An aspartate on a helix of the bacterial nitrogen regulatory protein P-II sat at the heart of our site, where loops from a nanobody converged. The structures were all predicted, and every change in binding was a computer model's judgment of them, with nothing measured.

Our target was this P-II sequence: MFLIQAIIRPEKMAEVTDALAEADIQALTKVPVIGRGRQSGLKVGDICYKELPKEMIMTVVEDYMKDDAVQTIIKTARVGEGNRGDGRVFVIPVAESYNIRTGEQDDE

The starting nanobody was: QVQLVESGGGSVQAGGSLRLSCAASGSTSSVKTYGWFRQAPGKEREGVAALLAAILYTYYADSVKGRFTVSLDNAKNTVYLQMNSLKPEDTALYYCAAALGALRNKFSASDYDYWGQGTQVTVSA

Computed backbone of the complex, before any changes:
Amino acid sequence: MFLIQAIIRPEKMAEVTDALAEADIQALTKVPVIGRGRQSGLKVGDICYKELPKEMIMTVVEDYMKDDAVQTIIKTARVGEGNRGDGRVFVIPVAESYNIRTGEQDDE
Amino acid sequence: QVQLVESGGGSVQAGGSLRLSCAASGSTSSVKTYGWFRQAPGKEREGVAALLAAILYTYYADSVKGRFTVSLDNAKNTVYLQMNSLKPEDTALYYCAAALGALRNKFSASDYDYWGQGTQVTVSA
């Protein structure tokens, strides 16, 4: 099983979460974050904002859904055919997962 | 219910090209994945390509990667398989398939809900 962490543009959040639901990935957590990318940041007059608001999505998927989840996020989070600042998706193996209500460990 | 009708099969010499069509009708808005399968005589049916209908993302078996391209025309509800650089080992009966749910294995025939009748592709040396 994999944890998918996606850092995306805040204005893309609704489109991404709707597409994930259509792909049968409904359980997710949203985390507001502040990010600094490789670009110079945002200039407003003489002030350069090097850190910009982003949103992080966290969802845990079974192995067979990993590629579908990643491609769904990429296709829906990008501006046009892709632009700097569109974000990044991390795929992280999950060693163990536990249900807090029951204390039981999830299979895979 | 989804109905699938394949067409475009035929005979071609090695190195040639063919384009298969799969006309989908019925509840096509419920289809999540389209797949192309093939079965050569004496062999089991094998998956060759798949397409996620919502985002048009494609998957290919290693044996056809770089030679075959799957696409969907939403206006016609038609899935295409463009087959280039054909080899004699590509000779098979080709099937279009549709799945209404997420697939555990996109190349596993048992995971698909609806099937066409098939169209024959013959590649001569």
């Amino acid at each position: 099983m994999f944890l998918i962490q996606a850092i995306i543009r805040p204005e893309k959040m609704a489109e991404v979460t709707d597409a994930l639901a259509e792909a049968d990935i409904q359980a997710l957590t949203k985390v507001p974050v502040i990010g600094r990318g490789r670009q110079s940041g945002l200039k407003v007059g003489d002030i350069c904002y090097k850190e910009l608001p982003k949103e992080m999505i966290m969802t845990v998927v079974e192995d067979y859904m990993k590629d579908d989840a990643v491609q769904t996020i990429i296709k829906t989070a990008r501006v046009g055919e892709g632009n700097r600042g569109d974000g990044r998706v991390f795929v992280i193996p999950v060693a163990e997962s536990y249900n807090i209500r029951t204390g039981e460990q999830d299979d895979e | 219910q989804v109905q699938l009708v394949e067409s475009g099969g035929g005979s071609v010499q090695a190195g040639g090209s063919l384009r298969l069509s799969c006309a989908a009708s019925g509840s096509t808005s419920s289809v999540k994945t389209y797949g192309w399968f093939r079965q050569a005589p004496g062999k089991e049916r094998e998956g060759v390509a798949a397409l996620l209908a919502a985002i048009l993302y494609t998957y290919y078996a290693d044996s056809v990667k770089g030679r075959f391209t799957v696409s969907l025309d939403n206006a016609k509800n038609t899935v295409y398989l463009q087959m280039n650089s054909l080899k004699p080992e590509d000779t098979a009966l080709y099937y279009c398939a549709a799945a209404l749910g997420a697939l555990r294995n996109k190349f596993s025939a048992s995971d698909y809900d609806y099937w066409g009748q098939g169209t024959q592709v013959t590649v001569s040396a």

Numbering ran sequentially along each chain, with no antibody scheme, which made that aspartate D68. The binder's L52 rested against it, Y59 hydrogen-bonded to it, and K106 formed a salt bridge with it. Each round changed the best design so far, which we'll call the parent.

In round one, L52Y was predicted to reduce affinity. The CDR2 leucine had lain against the target's D68, and with tyrosine there, no reliable pose emerged. The larger ring may have crowded this spot.

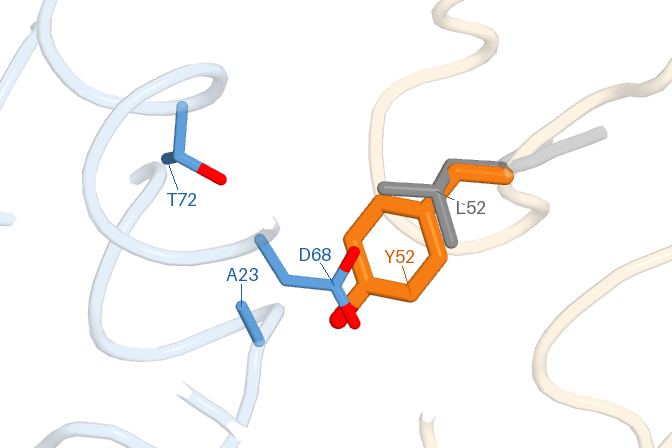
L52Y, with the old side chain gray, the new one orange, and target residues A23, D68 and T72 blue. Each close-up shows one of several predicted models, with close polar atoms joined by dashes; the text counts only contacts that most of the models share.

In round two, modelled binding after Y57L was weaker. This CDR2 tyrosine had leaned on the target's Q71, and the leucine variant could not be placed with confidence. A flat ring perhaps covered the glutamine better than a branched chain could.

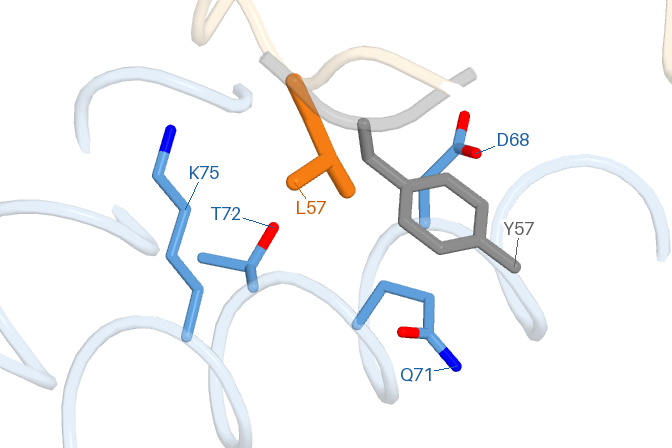
Y57L near target residues D68, Q71, T72 and K75.

Round three's mutation, R104G, weakened predicted binding. In CDR3, the arginine had paired with the target's E62 and stretched along Y64. Glycine had no side chain for either job, and the pose became uncertain.

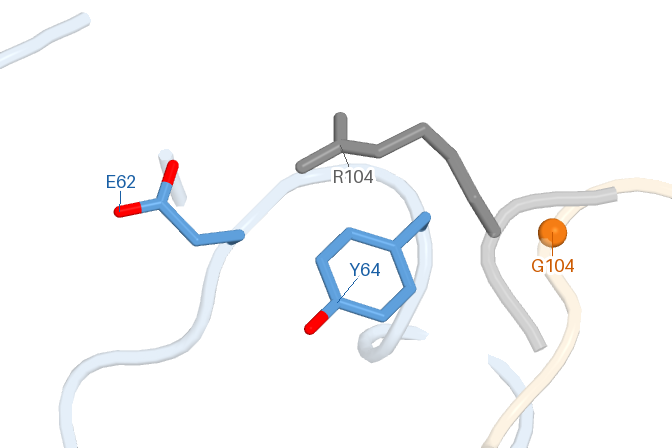
R104G with target residues E62 and Y64.

The R104Y variant of round four was expected to bind less avidly than the parent. It too lacked a dependable pose. Tyrosine offered bulk but no positive charge, suggesting that the salt bridge to the target's E62 mattered.

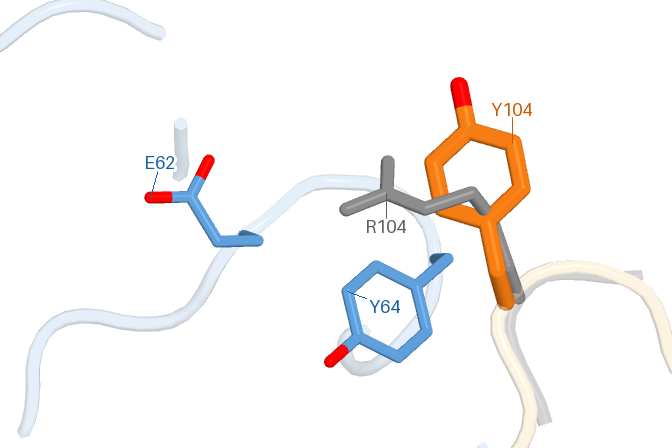
R104Y beside the target's E62 and Y64.

After K106D, in round five, the binder was predicted to hold more loosely. This CDR3 lysine had paired with the target's D68, and the variant found no convincing placement. Setting one carboxylate opposite another probably turned attraction into repulsion.

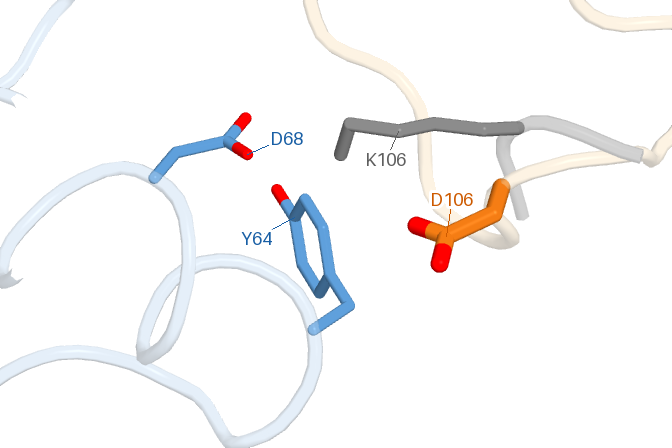
K106D laid onto the parent's pose, with target residues Y64 and D68.

In round six, the computed effect of L103P on binding was positive. Leucine and proline alike only grazed the target's Y64, so the contacts did not explain the gain. Proline restricts the backbone and may have steadied CDR3. This variant became the parent.

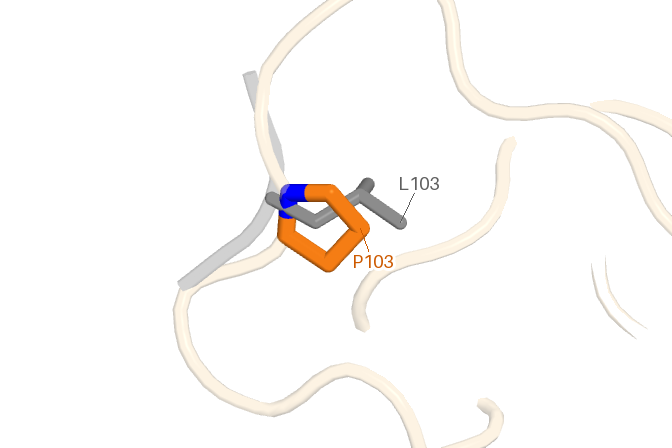
L103P, with no target residue close enough to be drawn.

Round seven's L52V lowered predicted affinity. Where leucine had met the target's D68, valine gave no trustworthy pose. It may have been too short, which, taken with the tyrosine result, suggested a narrow tolerance for size.

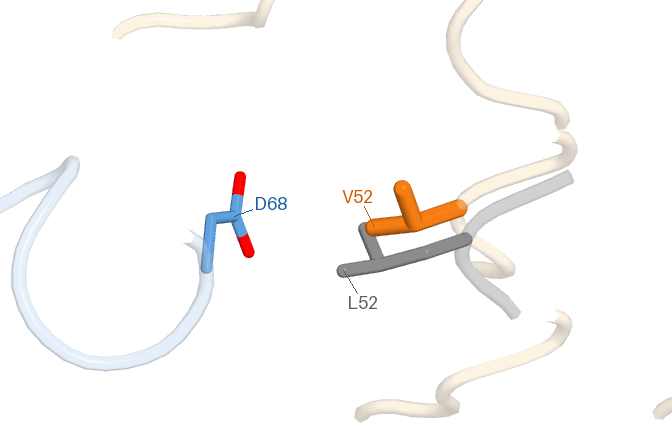
L52V next to the target's D68.

In round eight, computed binding after Y59R was far weaker. In the parent, this CDR2 tyrosine lay against the target's D67 and hydrogen-bonded to both the backbone and side chain of D68. You might expect arginine to suit those acids, yet the model could not settle on a complex. The rigid ring and its well-placed hydroxyl apparently counted for more than charge.

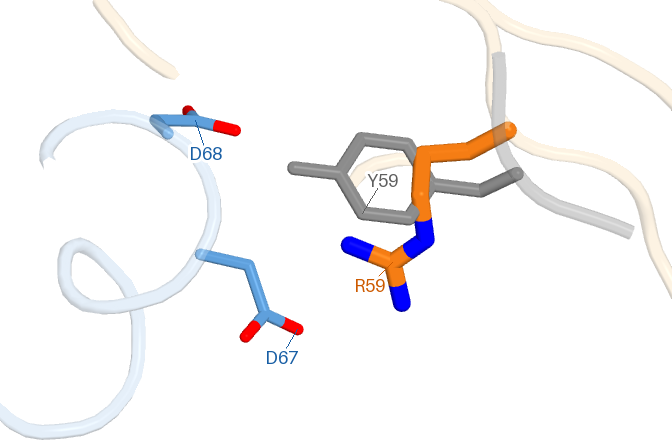
Y59R with target residues D67 and D68.

K106H, in round nine, weakened modelled binding. Histidine still reached the target's D68, but a hydrogen bond replaced the salt bridge. Being mostly uncharged at neutral pH, it presumably could not match lysine's attraction to the aspartate.

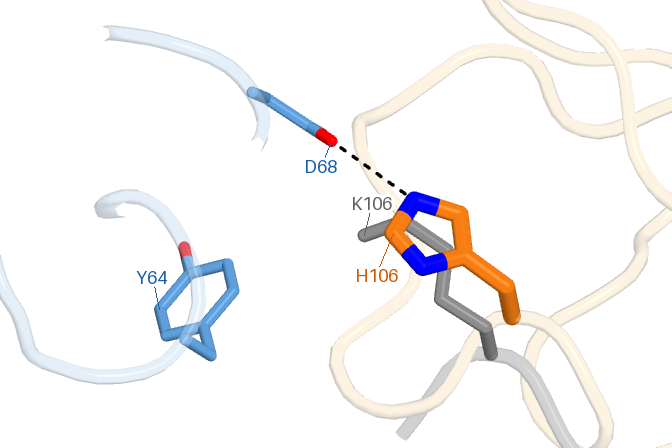
K106H near the target's Y64 and D68.

Round ten's Y57A variant was expected to bind less avidly than the parent. The mutation removed the ring that had met the target's Q71 and left the pose in doubt. A methyl group probably offered too little surface.

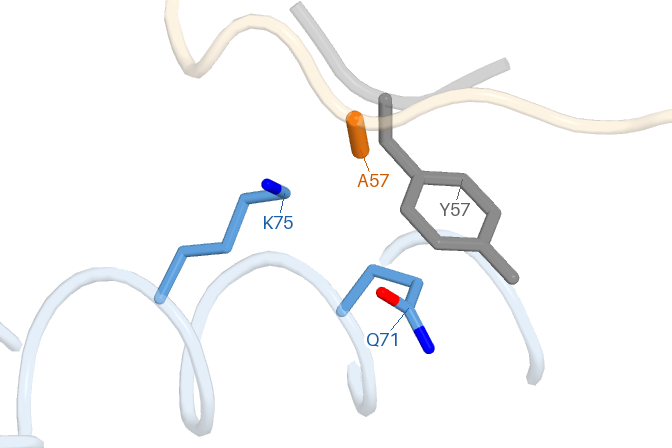
Y57A with target residues Q71 and K75.

After Y57T, in round eleven, the predicted grip was looser. Again there was no clear placement. Threonine kept a hydroxyl but lacked tyrosine's reach toward the target's Q71. Like leucine and alanine, it had no aromatic ring, a plausible common cause.

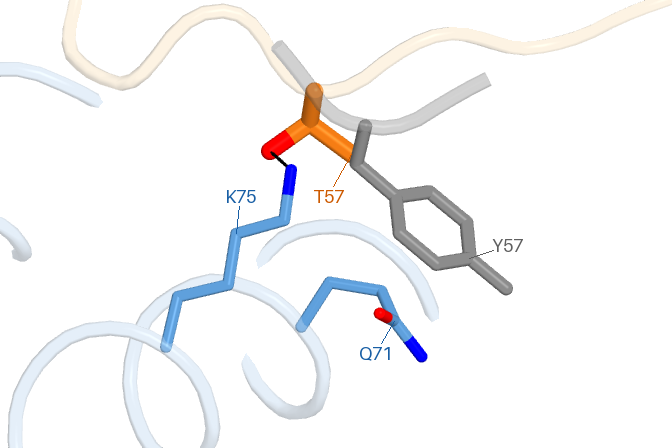
Y57T beside the target's Q71 and K75.

In round twelve, A54V had a positive effect on modelled binding. The CDR2 alanine had only brushed the target's E22, whereas valine nestled against both A19 and E22. Its extra methyl groups seemed to fill spare room beside that helix. The mutation joined L103P in the parent.

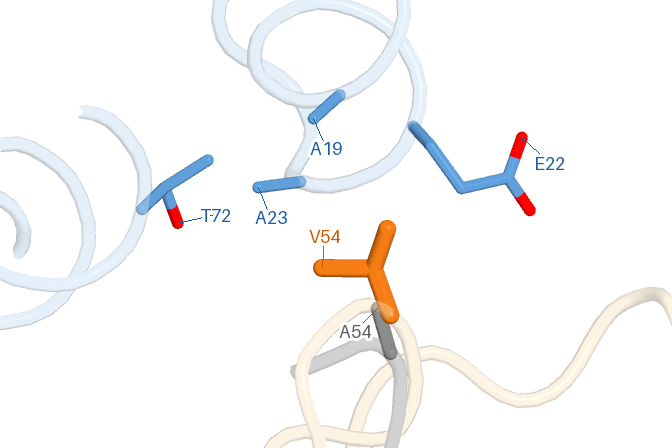
A54V among target residues A19, E22, A23 and T72.

Round thirteen's I55V was predicted to enhance affinity. The CDR2 isoleucine had touched the target's Q71, T72 and K75, and valine kept T72 and K75 while giving up Q71. Losing a contact hardly explained the gain, though the smaller side chain may have sat more comfortably. The parent now carried L103P, A54V and I55V.

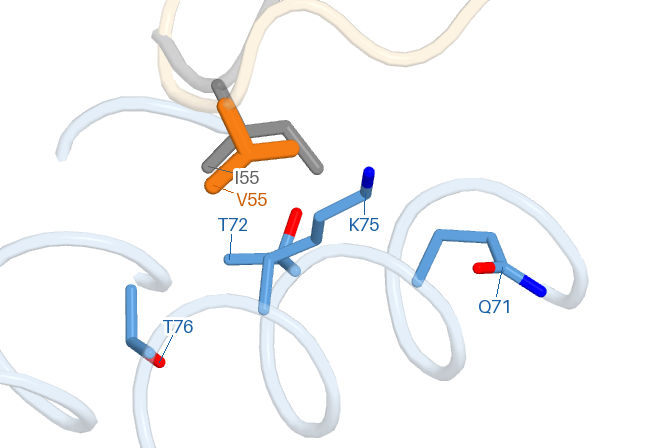
I55V with target residues Q71, T72, K75 and T76.

In round fourteen, predicted binding after V54N was weaker. Asparagine stayed against the target's E22 and traded packing with A19 for a hydrogen bond to its backbone, while the binder's Y57 picked up the target's K75. Those additions perhaps failed to repay the cost of stripping water from an amide and losing valine's nonpolar fit.

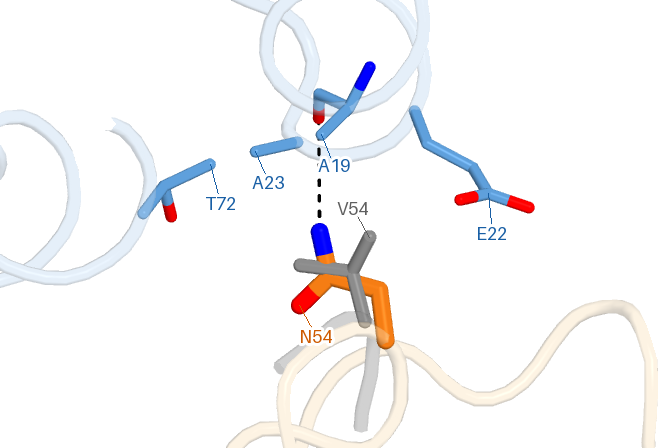
V54N among target residues A19, E22, A23 and T72.

L52I, in round fifteen, weakened computed binding. Isoleucine still touched the target's D68, and the binder's V54 and Y57 gained contact with the target's A23 and K75, respectively. But K32, in CDR1, lost its salt bridge to the target's D24. Moving the side chain's branch may have shifted the loops at that pair's expense.

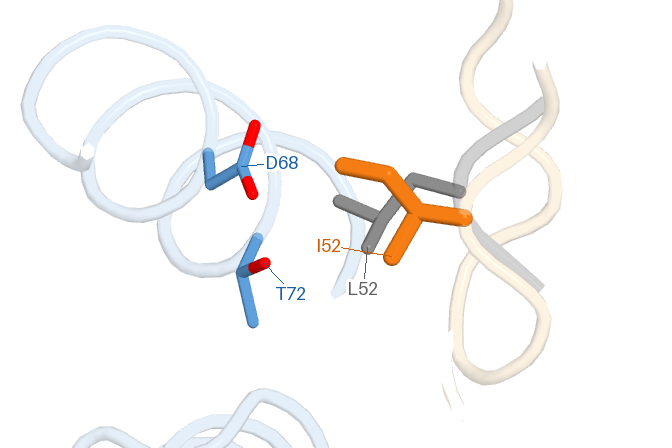
L52I near the target's D68 and T72.

Round sixteen's V55Y variant was expected to bind far less avidly than the parent. Valine had fitted against the target's T72 and K75, while tyrosine yielded no credible pose. The ring was probably too large for the space.

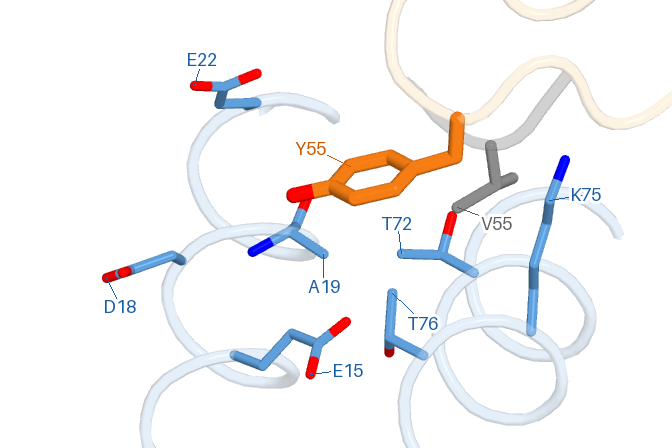
V55Y with target residues E15, D18, A19, E22, T72, K75 and T76.

So the best design combined A54V, I55V and L103P. It was predicted to bind far better than the start, although confidence in its modelled interface was only moderate.

Its sequence was: QVQLVESGGGSVQAGGSLRLSCAASGSTSSVKTYGWFRQAPGKEREGVAALLAVVLYTYYADSVKGRFTVSLDNAKNTVYLQMNSLKPEDTALYYCAAALGAPRNKFSASDYDYWGQGTQVTVSA

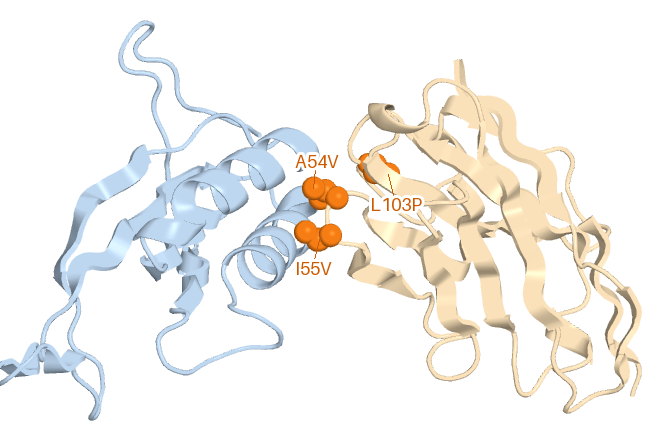
The whole final complex, with the target pale blue, the binder pale orange, and the side chains changed by A54V, I55V and L103P as orange spheres.

What, then, did this target want? The predictions favored positive side chains facing its acids: the binder's K106 opposite D68, R104 opposite E62 and, on less direct evidence, K32 opposite D24. They favored tyrosine at binder position 59, against the target's D67 and D68, and at 57, against Q71, along with leucine at 52. Compact valines suited binder positions 54 and 55, against the helices, and proline suited 103 despite scarcely touching the target.

They argued against removing or reversing the charges at 104 and 106, dropping the ring at 57, reshaping the leucine at 52, or putting a polar amide at 54. Above all, they disfavored arginine in place of the binder's Y59 and a bulky ring at 55.